# A helical minibinder against a hemerythrin domain

## The starting interface

The target was a hemerythrin domain-containing protein from a Deltaproteobacteria bacterium, and the starting design was an 81-residue minibinder. All structures and changes in binding described here were predicted by computation, and none was measured.

Target sequence: MLDLIDTLHAQHDEIAQIVDRVNDATTRGDVESVAKELDALATAVLAHLEVEDSRLYPALTRAAERTQLEVPAKIARTYEHNMQTISIALKAFLEKYSHSFVLDDFKRDWPLVCQLLTDRIASEEQTLYPLYTSWVGGET

Starting binder: SEEREAIKELIRALAKFLRPQKEPNEKLAKKLEDQIKARKKEGKPGDSDVFSAFLEVVRSNVKILEEVLRELEKWIKELEQ

Predicted starting complex, target first:
């Protein structure tokens, strides 16, 4: 059984690899491969959110209750809320590109998605996951 | 109190990573605002809906950075007392 943080990092690596494949397909103008990889991206992000929602955030909430410190819970709730916003934006993007689409429009929108995902992943790895390791991981 | 000092060091490291990220998000928000205006002038309001969703994400990123940094500063002050 993989540690929670190891699982989350592996999911981030998978998402990054899918993003790279979308980039490659976009450069080639391969619309069919773009659509295939966007579907894979949606699946991978959903699986990642499920692990965070079922394991990460509840563990941080329990640690906050146990220690009577509100700051970890507030940080976790803020990240959770931000992810709900990201999910809405991703759904709008995927809906727009779930049918036939103009490649130039995709090329305008897609770099924004890449930046959002990359920034969120970096923030999780540099802030949220270290907070979990410090507070929850030391409480076995 | 070694635990307290370890937590303070973690807080300082997190703040050091987070502080420089606010400006890039603010610049991206401005870029998105400009693109929304440009797409409306082109007569493509449906495209501006997608950019509007991304702008909300970027504004949320700025808000989360501000809030987290404020909470980290509050936390470190509590630990120094």
């Amino acid at each position: 059984m993989l540690d929670l943080i190891d699982t989350l990092h592996a999911q981030h690596d998978e998402i990054a690899q899918i993003v790279d494949r979308v980039n490659d397909a976009t450069t080639r103008g391969d619309v069919e491969s773009v659509a295939k990889e966007l579907d894979a991206l949606a699946t991978a992000v959903l699986a990642h959110l499920e692990v965070e929602d079922s394991r990460l955030y509840p563990a941080l909430t329990r640690a906050a209750e146990r220690t009577q410190l509100e700051v970890p819970a507030k940080i976790a709730r803020t990240y959770e809320h931000n992810m709900q916003t990201i999910s809405i934006a991703l759904k709008a993007f995927l809906e727009k590109y779930s049918h036939s689409f103009v490649l130039d429009d995709f090329k305008r929108d897609w770099p924004l998605v890449c930046q959002l995902l990359t920034d969120r992943i970096a923030s999780e790895e540099q802030t949220l996951y270290p907070l979990y390791t410090s507070w929850v991981g030391g409480e076995t | 109190s070694e635990e307290r000092e370890a937590i303070k060091e973690l807080i300082r490291a997190l703040a050091k990573f987070l502080r420089p990220q606010k400006e890039p998000n603010e610049k991206l928000a401005k870029k998105l605002e400009d693109q929304i205006k440009a797409r409306k002038k082109e007569g493509k309001p449906g495209d501006s809906d997608v950019f509007s969703a991304f702008l909300e994400v970027v504004r949320s990123n700025v808000k989360i950075l501000e809030e987290v940094l404020r909470e980290l500063e509050k936390w470190i002050k509590e630990l120094e007392q």

The binder laid two helices across a largely helical surface. On its first helix, Leu14 and Phe17 rested on the target's Thr127 and Gln126, while Leu28 and Leu32 met target Gln115 and Leu112.

On the second helix, Phe51, Phe54 and Val57 covered a hydrophobic patch around target Leu112 and Leu116. Ser60 and Asn61 hydrogen-bonded to target Asn82, and Ile64, Val68 and Trp75 continued along target Thr78, Ile75 and Val71. At one edge, binder Arg39, Glu42, Lys44 and Asp47 faced the target's charged Lys96, Asp105 and Arg108.

## The first helix and the charged edge

Changing phenylalanine 17 to leucine, asparagine 25 to aspartate and glutamate 56 to arginine gave a poorer predicted binder than the start. Phe17 had lain against target Gln126, while the other mutated residues had made little or no contact. The new complex could not be modelled reliably, leaving the cause open.

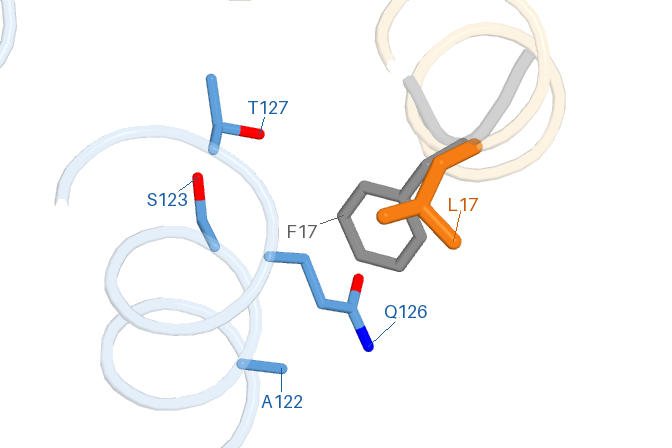
Phenylalanine 17 to leucine near target Ala122, Ser123, Gln126 and Thr127, with the old side chain gray, the new one orange and target residues blue. These views use one predicted model apiece and draw its polar contacts as dashes; the discussion ignores those that don't recur across predictions.

A design with leucine 32 to tyrosine, aspartate 47 to proline and glutamate 67 to aspartate ranked lower. Leu32 had touched target Leu112, Asp47 had paired with target Lys96, and Glu67 had grazed target Thr78. Proline removes that charge pair and can strain a helix, but no dependable pose emerged to support this explanation.

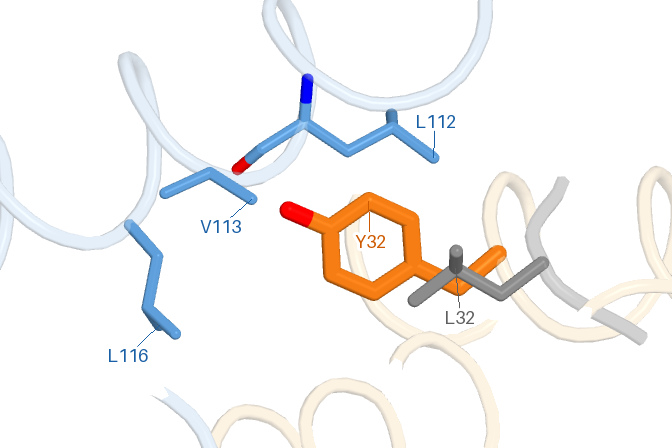
Leucine 32 to tyrosine beside target Leu112, Val113 and Leu116.

Arginine 39 to glutamate, lysine 44 to histidine and glutamate 71 to glutamine left predicted binding about the same. Glu39 formed a salt bridge with target Arg108, replacing one to Asp105 and removing nearby like charges, and His44 made no lasting contact. Gln71 touched target Val71 instead of Lys74. The better charge matching brought no evident net gain.

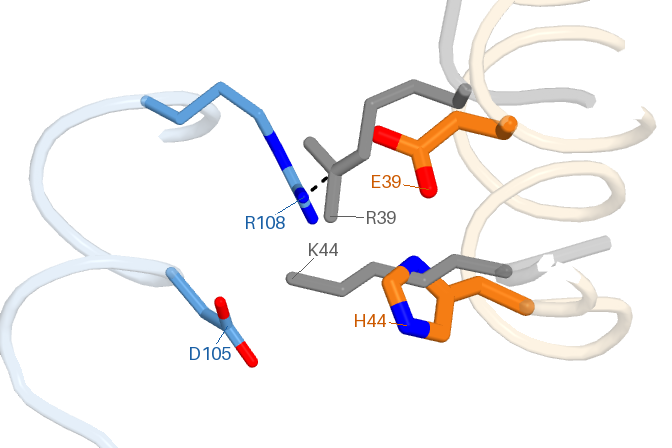
Arginine 39 to glutamate and lysine 44 to histidine near target Asp105 and Arg108.

With phenylalanine 17 to tyrosine and leucine 28 to aspartate, the design ranked level with the start. Tyr17 reached target Ser123 as well as Gln126, while Asp28 gave up the contact with target Gln115. Either both effects were small or they cancelled.

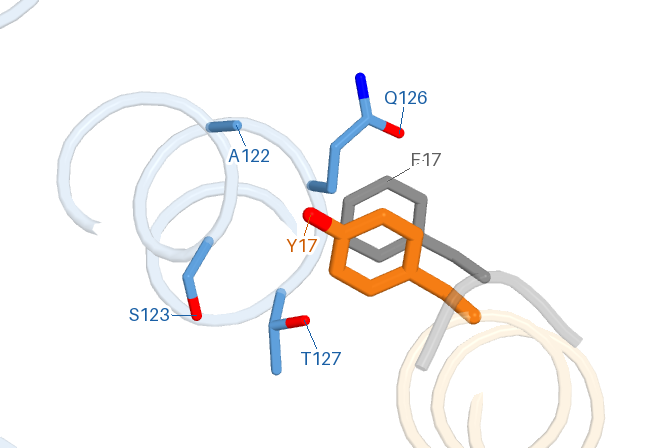
Phenylalanine 17 to tyrosine among target Ala122, Ser123, Gln126 and Thr127.

Phenylalanine 17 to tryptophan, paired with aspartate 47 to glutamate, also made little predicted difference. The larger ring spread from target Gln126 onto Ala122, Ser123 and Thr127, but Glu47 only brushed target Lys96, losing the salt bridge.

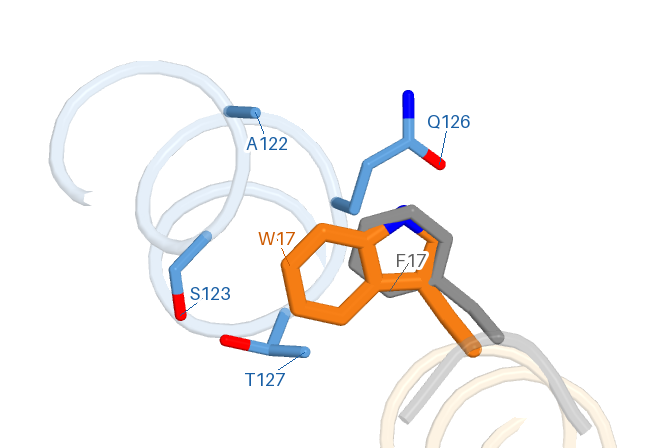
Phenylalanine 17 to tryptophan with target Ala122, Ser123, Gln126 and Thr127.

The design carrying leucine 14 to methionine and phenylalanine 17 to serine held the same rank. Met14 extended beyond target Thr127 to Pro130 and Leu131, and Ser17 hydrogen-bonded to target Gln126, while binder Leu28 left target Gln115. A ring at position 17 was apparently dispensable in this setting.

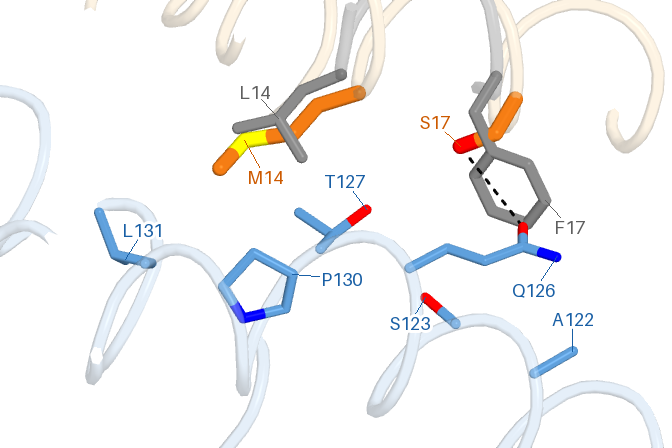
Leucine 14 to methionine and phenylalanine 17 to serine along target Ala122, Ser123, Gln126, Thr127, Pro130 and Leu131.

## Around target Ile75, Tyr79 and Thr127

Leucine 14 to isoleucine and valine 68 to leucine were together predicted to boost binding greatly. Ile14 stayed on target Thr127. Where Val68 had reached only target Ile75, the longer Leu68 also met Thr78 and Tyr79. Binder Leu10 gained target Pro130, and Phe17 gained target Ala122 and Thr127. Fuller hydrophobic packing at position 68 was a plausible cause, though neither mutation was tested alone. This design became the current lead.

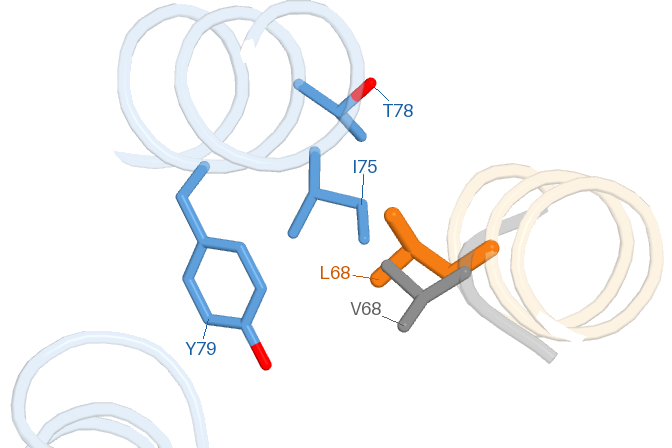
Valine 68 to leucine beside target Ile75, Thr78 and Tyr79.

On that background, phenylalanine 17 to leucine with glutamate 67 to isoleucine ranked far lower. Phe17 had covered target Ala122, Ser123, Gln126 and Thr127, and Glu67 had formed a salt bridge with target Lys74. The mutant's placement was too uncertain to show which change mattered.

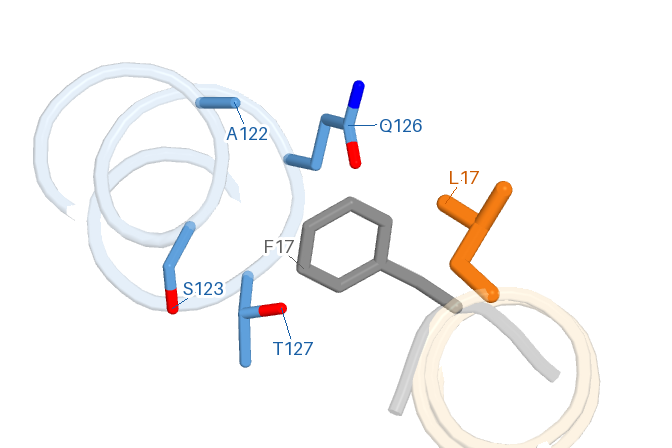
Phenylalanine 17 to leucine with target Ala122, Ser123, Gln126 and Thr127.

Leucine 68 to glutamate and leucine 72 to arginine were predicted to impair binding severely. Both leucines had packed against target Ile75, with Leu68 also covering Thr78 and Tyr79. No trustworthy pose was found, but burying charges against this mostly nonpolar surface would be expected to cost them their favorable contact with water.

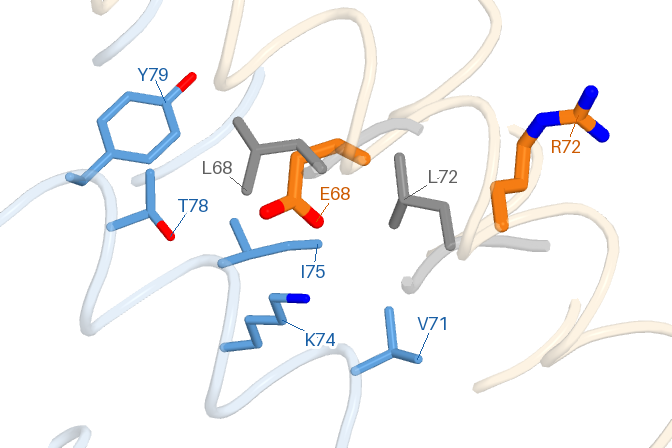
Leucine 68 to glutamate and leucine 72 to arginine facing target Val71, Lys74, Ile75, Thr78 and Tyr79.

Phenylalanine 17 to tryptophan, isoleucine 64 to methionine and the binder's lysine 74 to glutamate produced a better predicted binder. Trp17 covered the same target residues as Phe17, while the flexible Met64 added target Tyr79 to Thr78 and Asn82. Glu74 lost a faint contact with target Val71. Elsewhere, binder Ser60 gained target Thr85, Glu71 lost its salt bridge to target Lys74, and Trp75 left target Pro72. Extra packing on Tyr79 may have helped, but its share could not be separated. All three mutations entered the current lead.

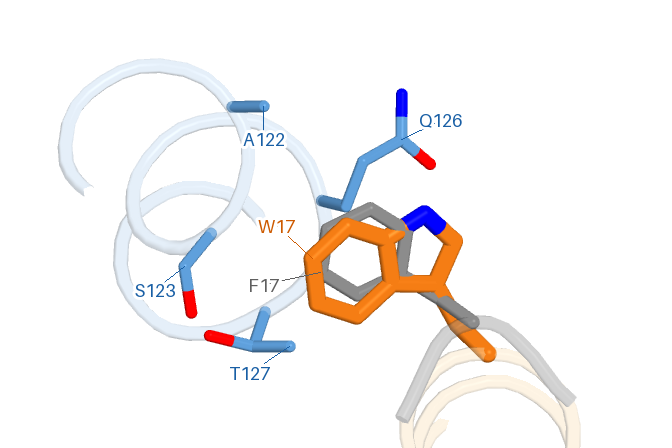
Phenylalanine 17 to tryptophan against target Ala122, Ser123, Gln126 and Thr127.

Aspartate 47 to asparagine with leucine 68 to arginine ranked far below the current lead. Asn47 hydrogen-bonded to target Lys96, but Arg68 kept only target Ile75 and Thr78, losing Lys74 and Tyr79. The binder shifted, pulling Leu10 off target Pro130 and Trp17 off target Ala122 and Ser123. As with glutamate, a charge at position 68 seemed ill suited to the surface.

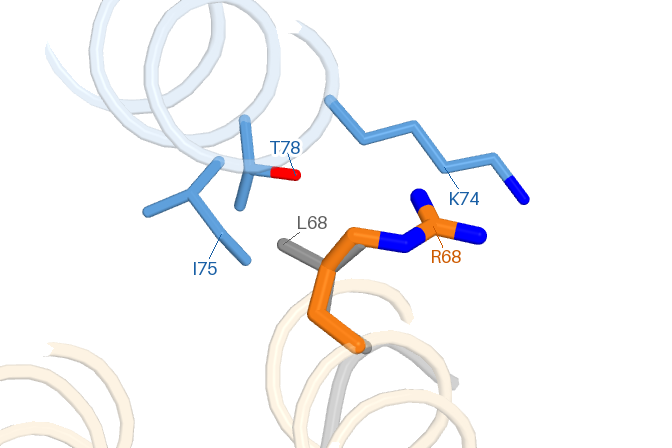
Leucine 68 to arginine near target Lys74, Ile75 and Thr78, with the old binder laid onto the new pose.

Isoleucine 14 to aspartate, tryptophan 17 to valine and serine 60 to threonine were predicted to diminish binding sharply. In a displaced pose, Asp14 left target Thr127 for Leu131 and a hydrogen bond to Trp135. Val17 retained only target Thr127, and Thr60 lost the hydrogen bond to target Asn82. New contacts, including a hydrogen bond from binder Gln21 to target Thr127, evidently did not compensate.

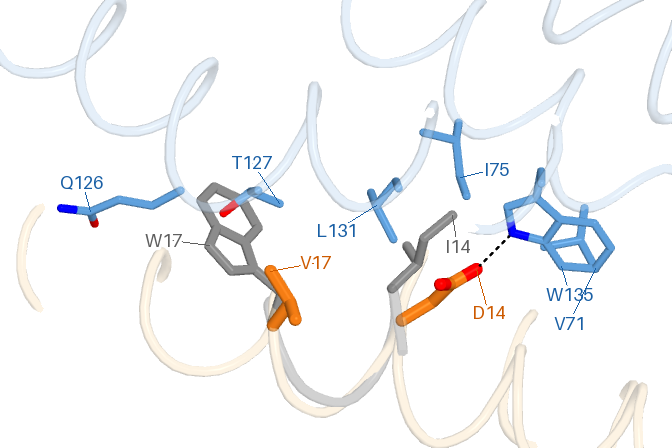
Tryptophan 17 to valine and isoleucine 14 to aspartate near target Val71, Ile75, Gln126, Thr127, Leu131 and Trp135, with the old binder superposed on the new pose.

Glutamate 56 to methionine and leucine 72 to phenylalanine left the ranking essentially unchanged. Met56 lost a marginal contact with target Thr85. Phe72 kept target Ile75 and added Leu131, while binder Trp75 gained target Pro72 and Ile75. There seemed to be room for a ring, but no clear benefit.

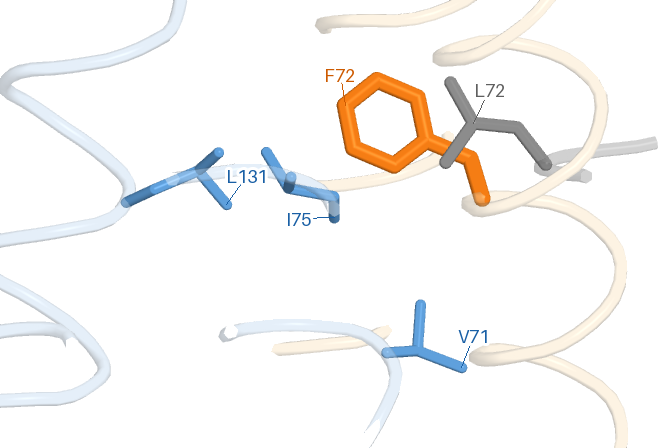
Leucine 72 to phenylalanine beside target Val71, Ile75 and Leu131.

Leucine 18 to methionine plus glutamate 67 to asparagine gave a comparable predicted binder. Met18 traded target Thr127 for Tyr79, and Asn67 lost both the packing and the salt bridge with target Lys74. That charge pair therefore appeared nonessential.

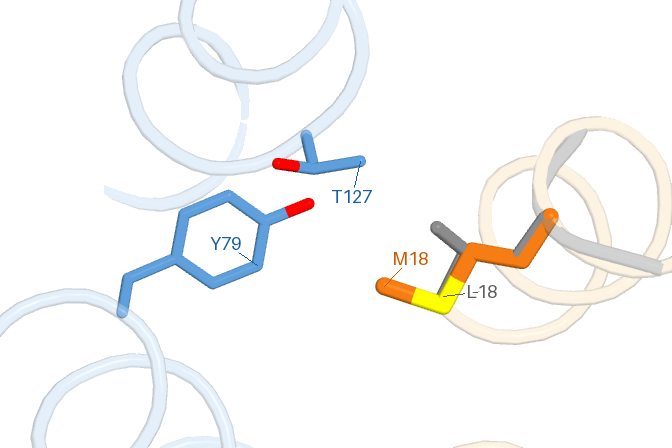
Leucine 18 to methionine with target Tyr79 and Thr127.

## The middle of the second helix and its flanks

Alanine 53 to tyrosine and glutamate 67 to threonine were predicted to improve binding. Ala53 had touched only target Ala89, whereas the tyrosine also covered Ile88 and Ala92, plausibly because small alanines leave space for a flat ring. Thr67 exchanged target Lys74 for Thr78, and binder Glu71 regained its salt bridge to that lysine. Binder Trp75 added target Pro72 and Ile75, though Leu32 left target Leu112 and Val50 left target Phe93. Both mutations were carried into the current lead, their separate contributions unresolved.

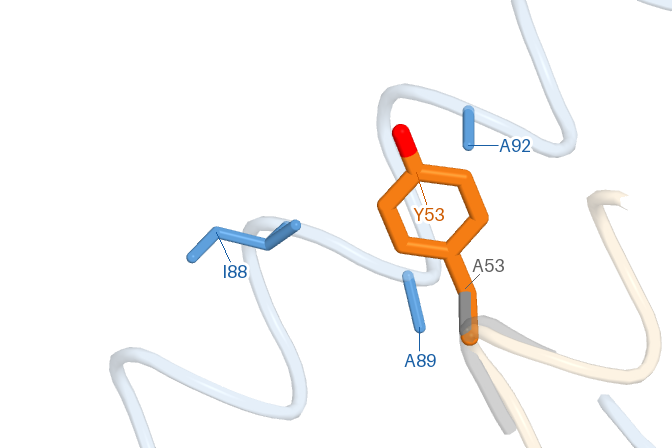
Alanine 53 to tyrosine over target Ile88, Ala89 and Ala92.

Leucine 18 to valine, arginine 39 to glutamine and asparagine 61 to aspartate made a much poorer predicted binder. Val18 scarcely reached target Thr127, and Gln39 removed the like-charge pairing with target Arg108. Asp61 kept the hydrogen bond to target Asn82 and added a salt bridge to Arg120. However, binder Ile7, Ser60 and Thr67 lost target Trp135, Thr85 and Thr78, respectively. Looser packing may have outweighed the favorable charge changes.

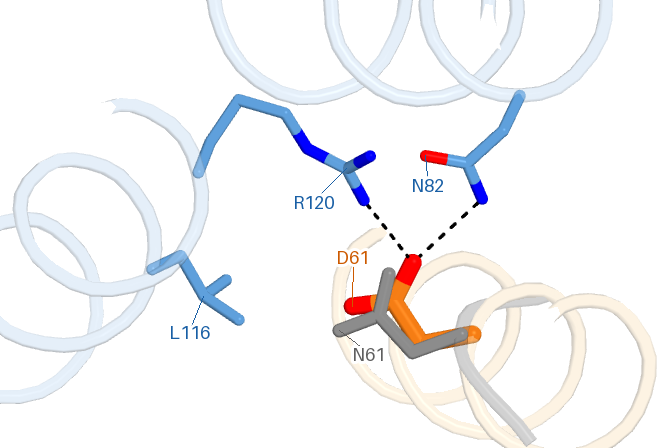
Asparagine 61 to aspartate near target Asn82, Leu116 and Arg120.

Leucine 28 to proline with phenylalanine 54 to tyrosine ranked lower than the current lead. Position 28 lost its faint contacts with target Leu112 and Gln115. Tyr54 held target Leu112 and Leu116 but lost Val113, and binder Val50 moved from target Lys96 to Phe93 and Asp109. Either a hydroxyl in the hydrophobic patch or a proline in the first helix could have been responsible.

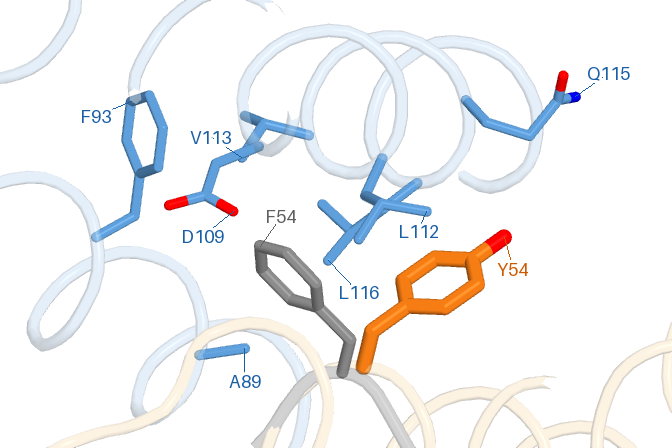
Phenylalanine 54 to tyrosine among target Ala89, Phe93, Asp109, Leu112, Val113, Gln115 and Leu116.

Isoleucine 7 to phenylalanine, leucine 28 to lysine and valine 50 to isoleucine had no clear effect on predicted binding. Phe7 added target Ser134 to Trp135, the formerly marginal position 28 formed a salt bridge with target Asp119, and Ile50 added target Ala92 and Asp109 to Lys96. The contacts did not explain why these additions brought no gain.

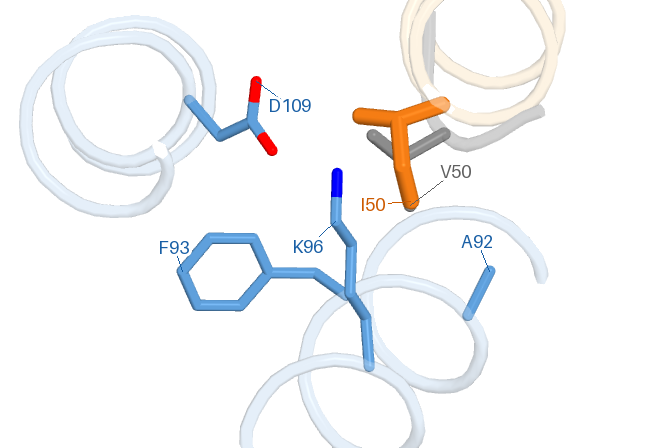
Valine 50 to isoleucine beside target Ala92, Phe93, Lys96 and Asp109.

## What the target favors

The best design carried Ile14, Trp17, Tyr53, Met64, Thr67, Leu68 and Glu74. It ranked far higher than the start, and its interface was predicted with confidence.

Final binder: SEEREAIKELIRAIAKWLRPQKEPNEKLAKKLEDQIKARKKEGKPGDSDVFSYFLEVVRSNVKMLETLLRELEEWIKELEQ

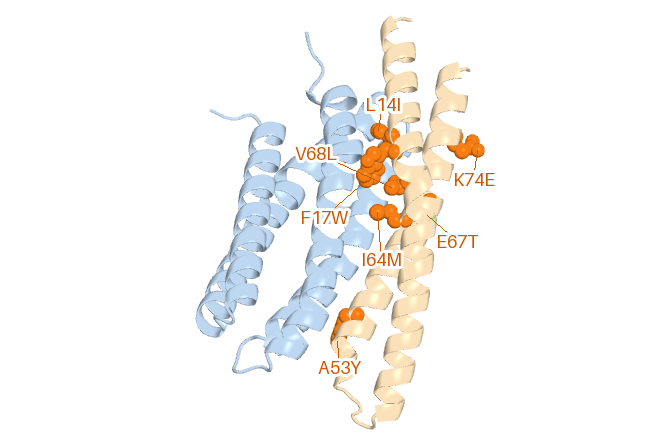
The whole final complex, with the target pale blue, the binder pale orange and side chains that differ from the start as orange spheres.

The predictions favor continuous hydrophobic packing along the binder's second helix. Leucine at 68 and methionine at 64 suit target Ile75, Thr78 and Tyr79, with Trp75 extending the cover to target Val71 and Trp135. Tyrosine at 53 fits over target Ile88, Ala89 and Ala92, and Phe51, Phe54 and Val57 occupy the patch around target Leu112 and Leu116. Between these regions, the small polar Ser60 and Asn61 supply hydrogen bonds to target Asn82.

On the first helix, the models favor nonpolar residues at 14 and 18 near target Thr127. Position 17 accepts aromatic rings and, in one setting, serine, whereas designs with leucine or valine there ranked lower.

Because mutations came in groups, the warnings are inferences. The predictions argue against charges at binder positions 14, 68 and 72, prolines in the helices, and possibly a hydroxyl at 54. Added salt bridges did not accompany a higher rank unless packing grew as well, and extra contacts at the margins often changed little.